# Nanobody edits against a bacterial PfkB family carbohydrate kinase

The target is a bacterial PfkB family carbohydrate kinase: MKVLNVGSLNIDHTYQLERIVAPGETITSKQMSVYAGGKGLNQSIAIARAGIEVYHAGKIGIDGQFLIELCNDSGVNSTFIETGVIPTGNAIIQVTSQGQNSIILYPGANRSLDKAWMTKF

The starting nanobody, numbered sequentially along its chain: DVQLQASGGGSVQAGGSLRLSCVASQNLSLFAYVGWYRQVPGSQRERVALINGETEIYAGSVEGRFTISRDNAKNSIYLQMNNLKPEDSAVYYCRAMYYNSYWGQGTQVTVSS

The two are predicted to dock like this:
């Protein structure tokens, strides 16, 4: 059985802070972490971990090449991931030691996952 | 640029354990995923384990026996290998990945029956 999963791919940047930055303020983060994200990608990886053959369909920018490599290393077929000029979807995530967070989301290439594009599948 | 230094390989009898370490010269938290791979002569390098965020993925042949971990404070990636088998003998390479792929130099694991 083969599964085609259409969904988002993200690059998430998480900043560890003492507090969420206020308007007009500049603060220094303790640490910044990068990880592969996106609900679509996470679902595809979960399907592959369950032992099911899965293809991911989605869009990234040139900045997202590592997401293709992660798919291949995770057992997700990346044949239908298209690379374009629009940046990969990404998030800037502020997190404090008290568990507060703030998220800035740029949908990027994920915005091109519309009905017209999906008719290719 | 990023350099990865792998260590902890060696010779061990079947059923034994080893712990591989890989130290990065740069802040490890900047890499989206990290992993351990292995290669025997004449074969392609295969993924043994990787970590992306909190998700760990293992080759079926090592699941339940090997544990990958990542300590960003120490810029280190580890592979705990328990109940080793002769078929686990290989050169083990650590990898850190974001825009580019960075590889350690490898550490030999030899498991004798």
């Amino acid at each position: 059985m083969k599964v085609l999963n259409v969904g988002s791919l993200n690059i998430d940047h998480t900043y560890q802070l003492e507090r969420i930055v206020a308007p007009g303020e500049t603060i220094t983060s303790k640490q910044m972490s990068v990880y592969a994200g996106g609900k679509g990608l996470n679902q595809s990886i979960a399907i592959a971990r369950a032992g099911i053959e899965v293809y991911h369909a989605g869009k990234i920018g040139i900045d997202g090449q590592f997401l293709i490599e992660l798919c291949n290393d995770s057992g997700v077929n990346s044949t239908f991931i298209e690379t374009g000029v629009i940046p990969t979807g990404n998030a800037i995530i502020q997190v404090t030691s008290q568990g507060q967070n703030s998220i800035i989301l740029y949908p990027g290439a994920n915005r091109s996952l519309d009905k017209a594009w999906m008719t290719k599948f | 640029d990023v350099q990865l230094q792998a260590s902890g390989g060696g010779s061990v009898q079947a059923g034994g354990s080893l712990r591989l370490s890989c130290v990065a010269s740069q802040n490890l938290s900047l890499f989206a995923y990290v992993g351990w791979y292995r290669q025997v002569p004449g074969s392609q390098r295969e993924r043994v384990a990787l970590i992306n965020g909190e998700t760990e993925i293992y080759a079926g042949s090592v699941e339940g026996r090997f544990t990958i971990s990542r300590d960003n404070a120490k810029n280190s990636i580890y592979l705990q290998m328990n109940n080793l088998k002769p078929e686990d003998s290989a050169v083990y390479y650590c990898r850190a990945m974001y825009y580019n792929s960075y590889w350690g130099q490898g550490t030999q694991v030899t498991v004798s029956s």

All structures and effects here are computed predictions, with no binding measured.

## The CDR loops and the target's strands

**Problem.** The binder's A32 (CDR1) packs against target F66, and its Y98 (CDR3) against target I11, V34 and F66. Rate A to M at position 32 with Y to L at position 98 as positive, negative or null for predicted affinity.

Solution. Strongly negative, most likely. No reliable pose emerges. Methionine may crowd a small site, but the edits cannot be separated.

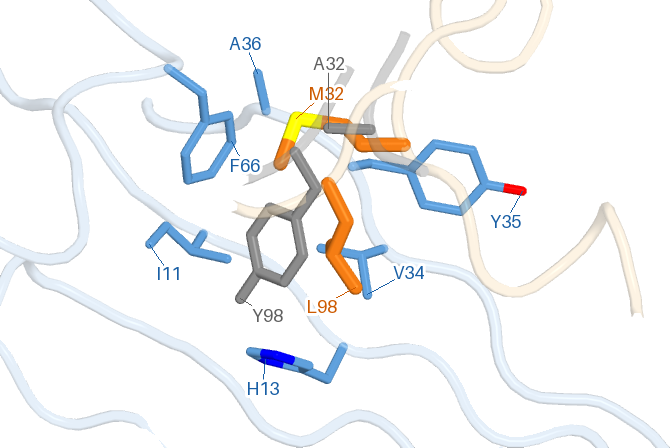
A to M at position 32 and Y to L at position 98 near target I11, V34 and F66, with old side chains gray, new ones orange and target residues blue. Here and below, any dashes link polar atoms that lie close in one sampled model; some don't hold up in repeat predictions, and the text doesn't count them.

Problem. What would you expect A to T at position 32, beside target F66, to do to binding on its own?

Solution. Probably weaken it greatly. Again the complex cannot be modelled with confidence, suggesting little room for anything beyond alanine.

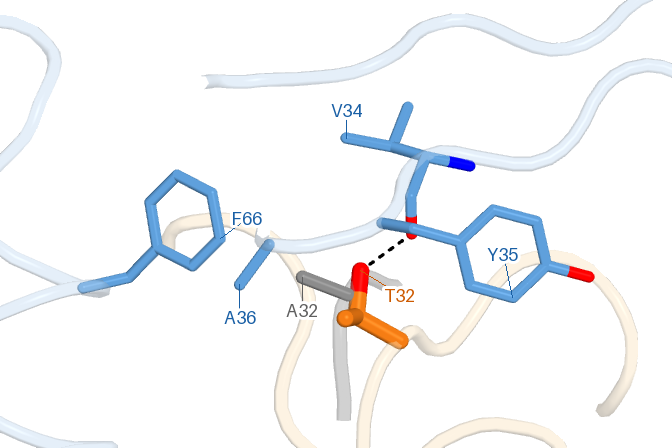
A to T at position 32, near target V34 and F66.

Problem. Binder S29 (CDR1) packs on target Q31 and S33 and hydrogen-bonds to Q31 and the M32 and V34 backbone. Does S to Y at position 29, with Y to V at position 98 by target I11, V34 and F66, enhance predicted affinity?

Solution. No, it is comparable, and the starting sequence remains the working design. Y29 keeps Q31 packing and the V34 backbone bond, while V98 reaches only V34. Binder Y99 picks up I11 and F66, perhaps compensating.

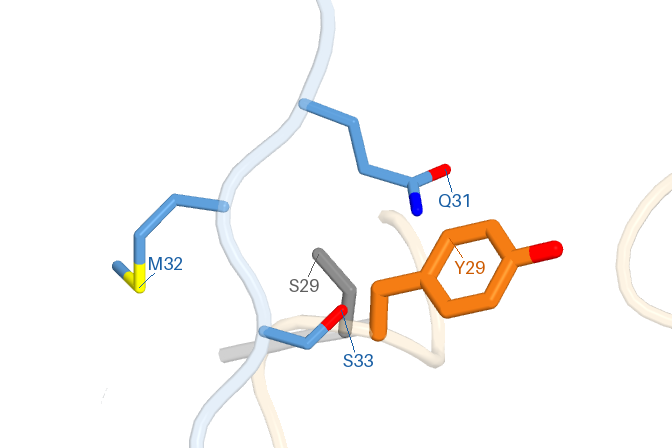
S to Y at position 29, near target Q31, M32 and S33.

Problem. Binder N52 (CDR2) hydrogen-bonds to the target's A36 backbone and lies against L70. How does N to V at position 52 alter recognition?

Solution. Predicted recognition worsens sharply, leaving no dependable pose. Valine's side chain cannot hydrogen-bond, which this site may require.

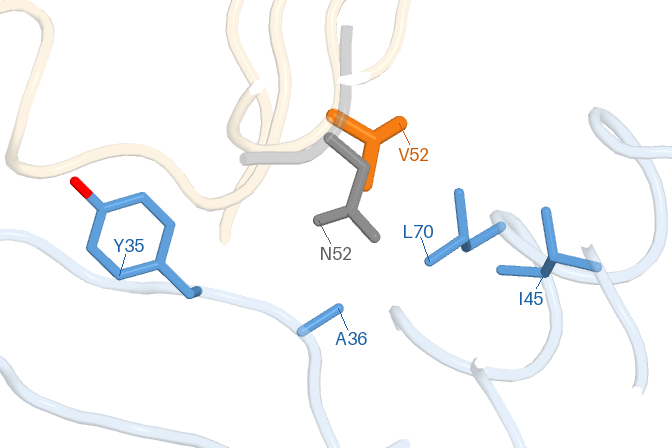
N to V at position 52, near target A36 and L70.

Problem. True or false: S to T at position 29, along the target's Q31 to V34 strand, would favor binding.

Solution. True, as predicted, and this mutant becomes the working design. Its contacts match serine's, so they do not explain the gain. Threonine keeps the hydroxyl, and its branching may favor an extended backbone for strand pairing.

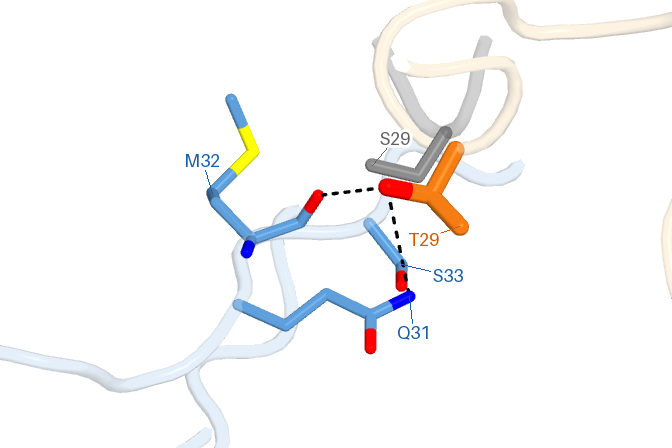
S to T at position 29, near target Q31, M32 and S33.

## CDR2, CDR3 and the target's helices

Problem. Binder I57 (CDR2) now packs on target I45, R49 and S74, and Y98 adds a hydrogen bond to target H13 to its packing. Say whether I to E at position 57 with Y to F at position 98 raises binding.

Solution. It doesn't; predicted binding is about flat, and neither edit is kept. E57 trades I45 contact for a hydrogen bond to S74. F98 packs as before without the H13 bond, which appears dispensable.

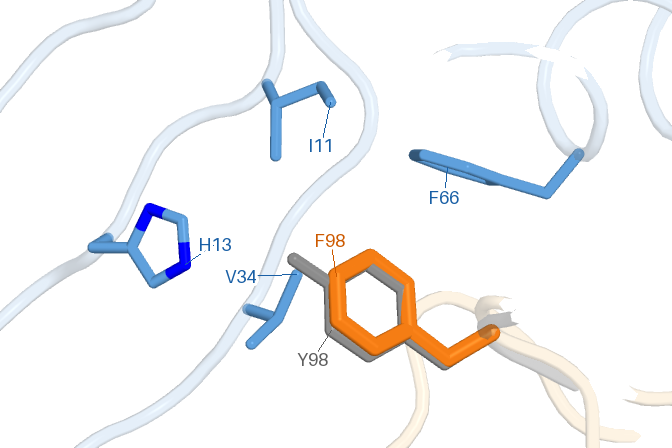
Y to F at position 98, near target I11, H13, V34 and F66.

Problem. Binder G53 (CDR2) only grazes target Y35. Rate G to L at position 53 as positive, negative or null.

Solution. Negative for affinity, most likely. Leucine packs on Y35, yet the mutant fares worse. The loop may need glycine's backbone freedom.

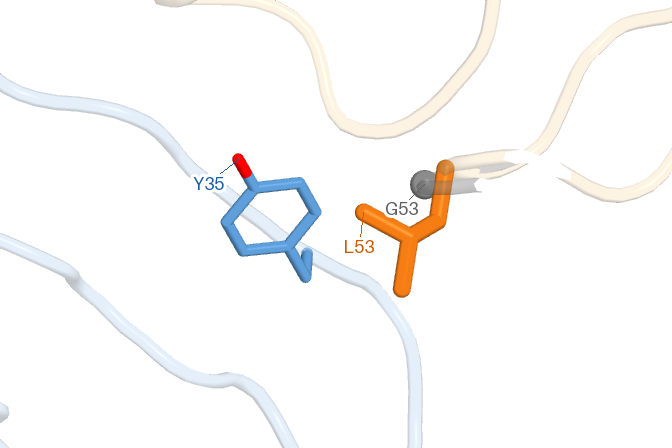
G to L at position 53, near target Y35.

Problem. Binder N52 contacts target A36 and L70, and M97 (CDR3) rests on target F66 and E69. What would you expect from N to Y at position 52 with M to S at position 97?

Solution. Probably much stronger binding, and both edits enter the working design. Y52 hydrogen-bonds to target N42 and packs on I45 and L70. S97 scarcely reaches E69, and binder Y33 loses its bond to target D73. Tyrosine's reach between helices plausibly drives the gain, though it is not tested alone.

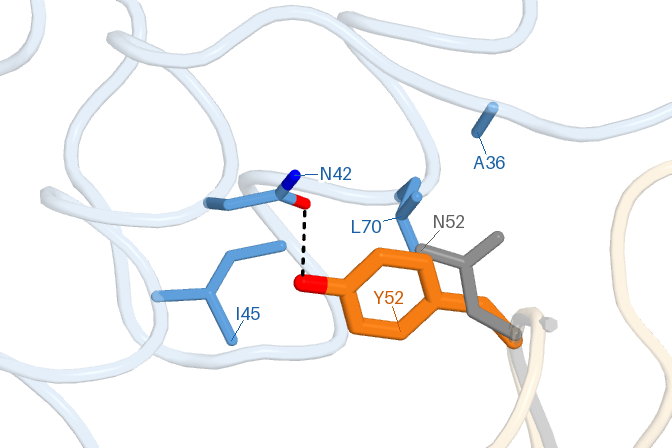
N to Y at position 52, near target A36, N42, I45 and L70.

Problem. Binder R95 (CDR3) forms salt bridges with target E69 and D73. Does R to Y at position 95 enhance affinity over the working design?

Solution. No, predicted affinity is greatly diminished, with no convincing pose. This acidic patch probably needs a positive partner.

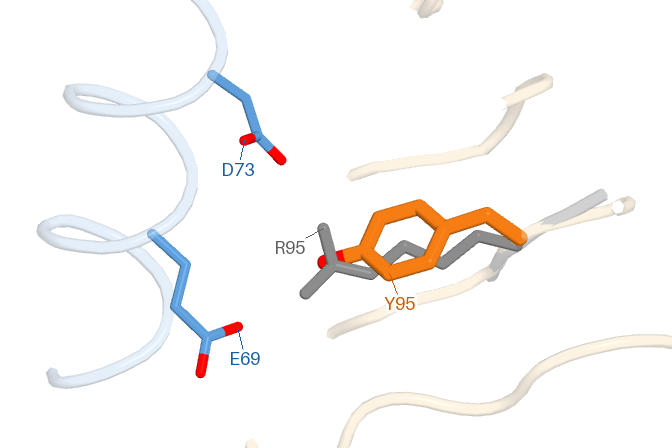
R to Y at position 95, laid onto the earlier design's pose near target E69 and D73.

## Contacts across the strand and helix faces

Problem. Binder T29 lies along the target's Q31 to V34 strand, and L50 (CDR2) against target L70 and D73. How does T to G at position 29 with L to Y at position 50 alter recognition?

Solution. It is predicted to worsen greatly, and no trustworthy pose remains. Glycine could loosen the strand pairing, or tyrosine could crowd the helix.

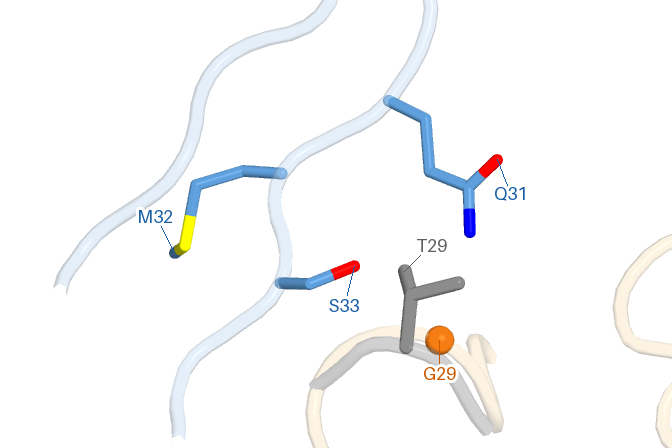
T to G at position 29, near target Q31, M32 and S33.

Problem. Binder Y33 (CDR1) packs on target L70, and S97 brushes target E69. True or false: Y to L at position 33 with S to Q at position 97 would favor binding.

Solution. False; it is predicted to disfavor binding strongly. L33 packs on F66 and L70, while Q97 touches F66 and hydrogen-bonds to E69. However, binder L50 leaves L70, and binder T55 and E56 leave target R49, so the new contacts may come at the cost of CDR2's fit.

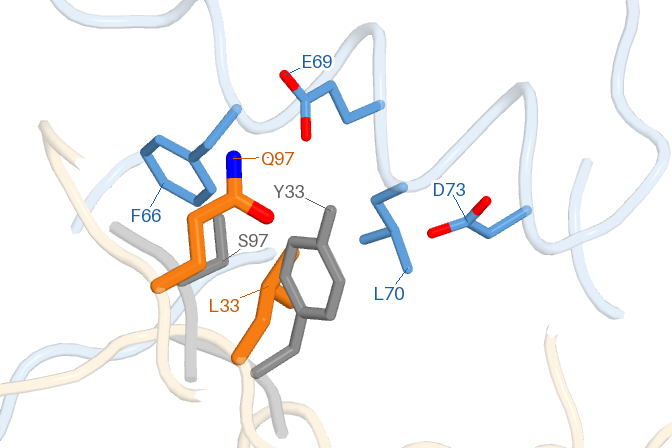
Y to L at position 33 and S to Q at position 97, near target F66, E69, L70 and D73.

Problem. Binder Y33 meets target L70, and R95 pairs with target E69 and D73. Say whether Y to S at position 33 with R to K at position 95 raises binding.

Solution. It doesn't; predicted binding falls steeply. K95 keeps the salt bridges, but S33 makes no lasting contact, and binder L50 and I57 lose target L70 and R49, respectively. The missing ring is a likely cause, though lysine may contribute.

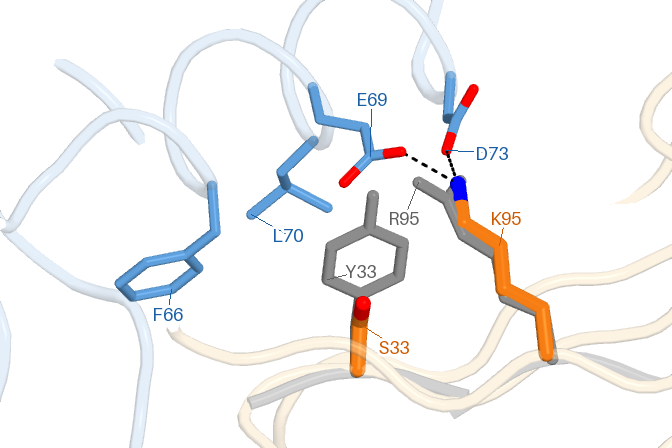
Y to S at position 33 and R to K at position 95, near target E69, L70 and D73.

Problem. Binder F31 (CDR1) skims target V34, while Y52 bonds to target N42 and packs on I45 and L70. Rate F to L at position 31 with Y to F at position 52 as positive, negative or null.

Solution. Strongly negative for affinity, most likely. F52 keeps the packing but loses the N42 bond, and L31 still only skims V34. The hydroxyl may matter, but so may F31's support of its own loop.

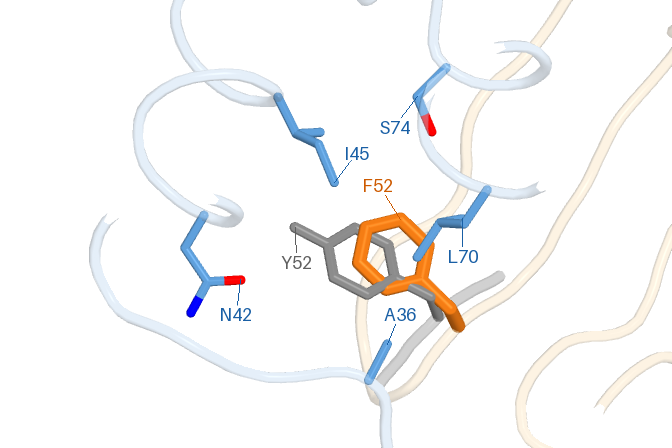
Y to F at position 52, near target N42, I45 and L70.

Problem. Binder T29 bonds to the target's M32 and V34 backbone, and F31 hardly meets V34. What should T to Q at position 29 with F to K at position 31 do to binding?

Solution. Probably weaken it greatly. Q29 loses the M32 bond, and K31 adds no contact. Since the earlier Y29 mutant tolerates losing that bond, replacing F31 may be the larger problem.

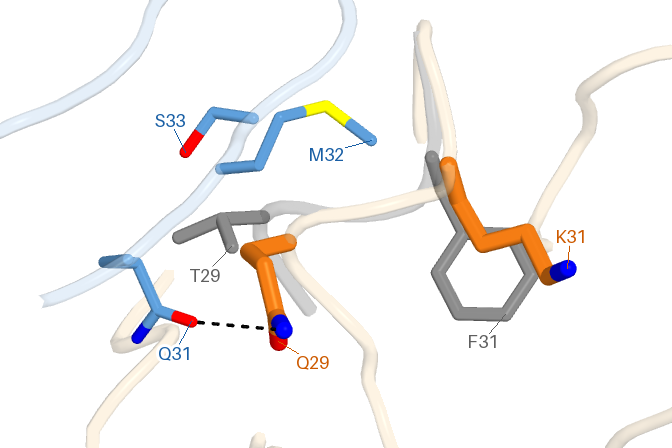
T to Q at position 29 and F to K at position 31, near target Q31, M32 and S33.

## The CDR2 and CDR3 tips

Problem. Binder E54 (CDR2) has no stable target contact, while Y98 engages target I11, H13, V34 and F66. Does E to D at position 54 with Y to G at position 98 enhance affinity?

Solution. Yes, predicted affinity is enhanced, and both edits join the working design. D54 stays clear of the target, and G98 only brushes F66. Elsewhere, binder L30 packs on target M32, and binder Y33 and S97 hydrogen-bond to target D73 and E69, respectively. Glycine may let CDR3 settle better, though neither edit is isolated.

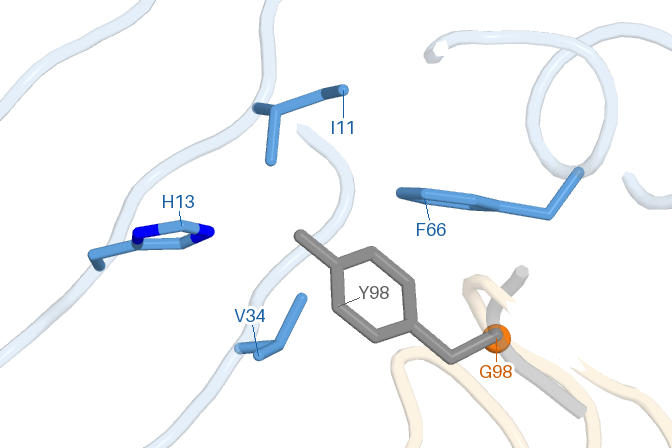
Y to G at position 98, near target I11, H13, V34 and F66.

Problem. Binder G53 sits near target Y35, and T55 (CDR2) packs on target R49. How does G to M at position 53 with T to Q at position 55 alter recognition?

Solution. Predicted recognition worsens. M53 packs on Y35 and A36, and Q55 hydrogen-bonds to R49, but binder I57 loses target S74. As with leucine, replacing glycine may strain the loop.

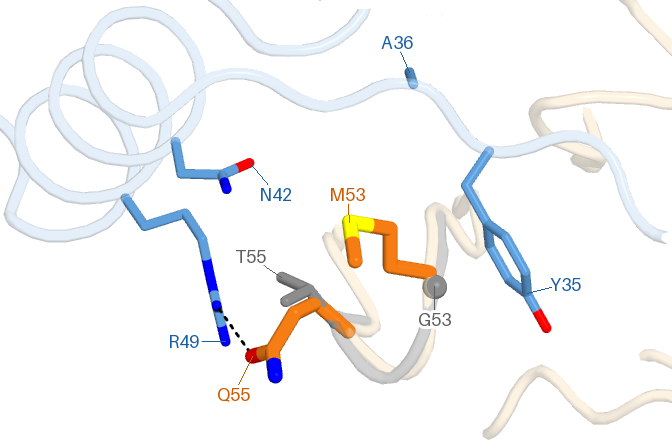
G to M at position 53 and T to Q at position 55, near target Y35, A36 and R49.

## What this target wants

The best design carries T29, Y52, D54, S97 and G98, and is predicted to bind far better than the start: DVQLQASGGGSVQAGGSLRLSCVASQNLTLFAYVGWYRQVPGSQRERVALIYGDTEIYAGSVEGRFTISRDNAKNSIYLQMNNLKPEDSAVYYCRASGYNSYWGQGTQVTVSS

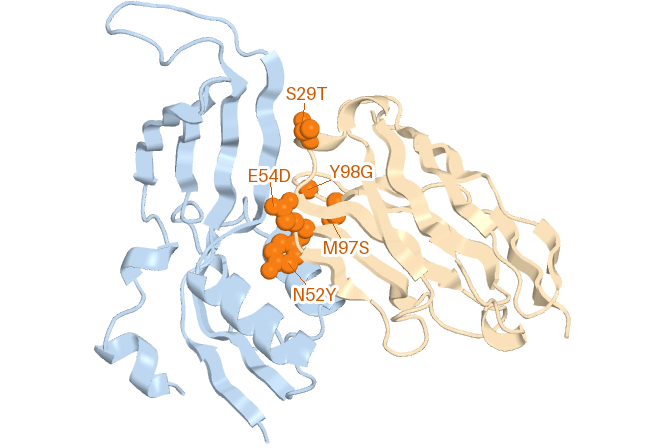
The final complex, with the target pale blue, the binder pale orange and the changed side chains as orange spheres.

Along the target's strand, the predictions favor binder T29, with small A32 against target F66. At the helices they favor binder Y52, whose ring packs on target I45 and L70 while its hydroxyl reaches N42. Positively charged R95 suits target E69 and D73, supported by hydrogen bonds from binder Y33, Y37, R47, S97 and S101. Binder L50 packs on target L70, and T55 and I57 on target R49.

Binder positions 97 and 98 can be small: in the final model, binder Y99 covers target I11, H13, V34 and F66.

The predictions argue against enlarging binder A32 or G53, removing the charge at 95, or losing hydrogen bonding at 52. They also suggest keeping aromatic F31 and Y33, although these are changed only alongside other edits.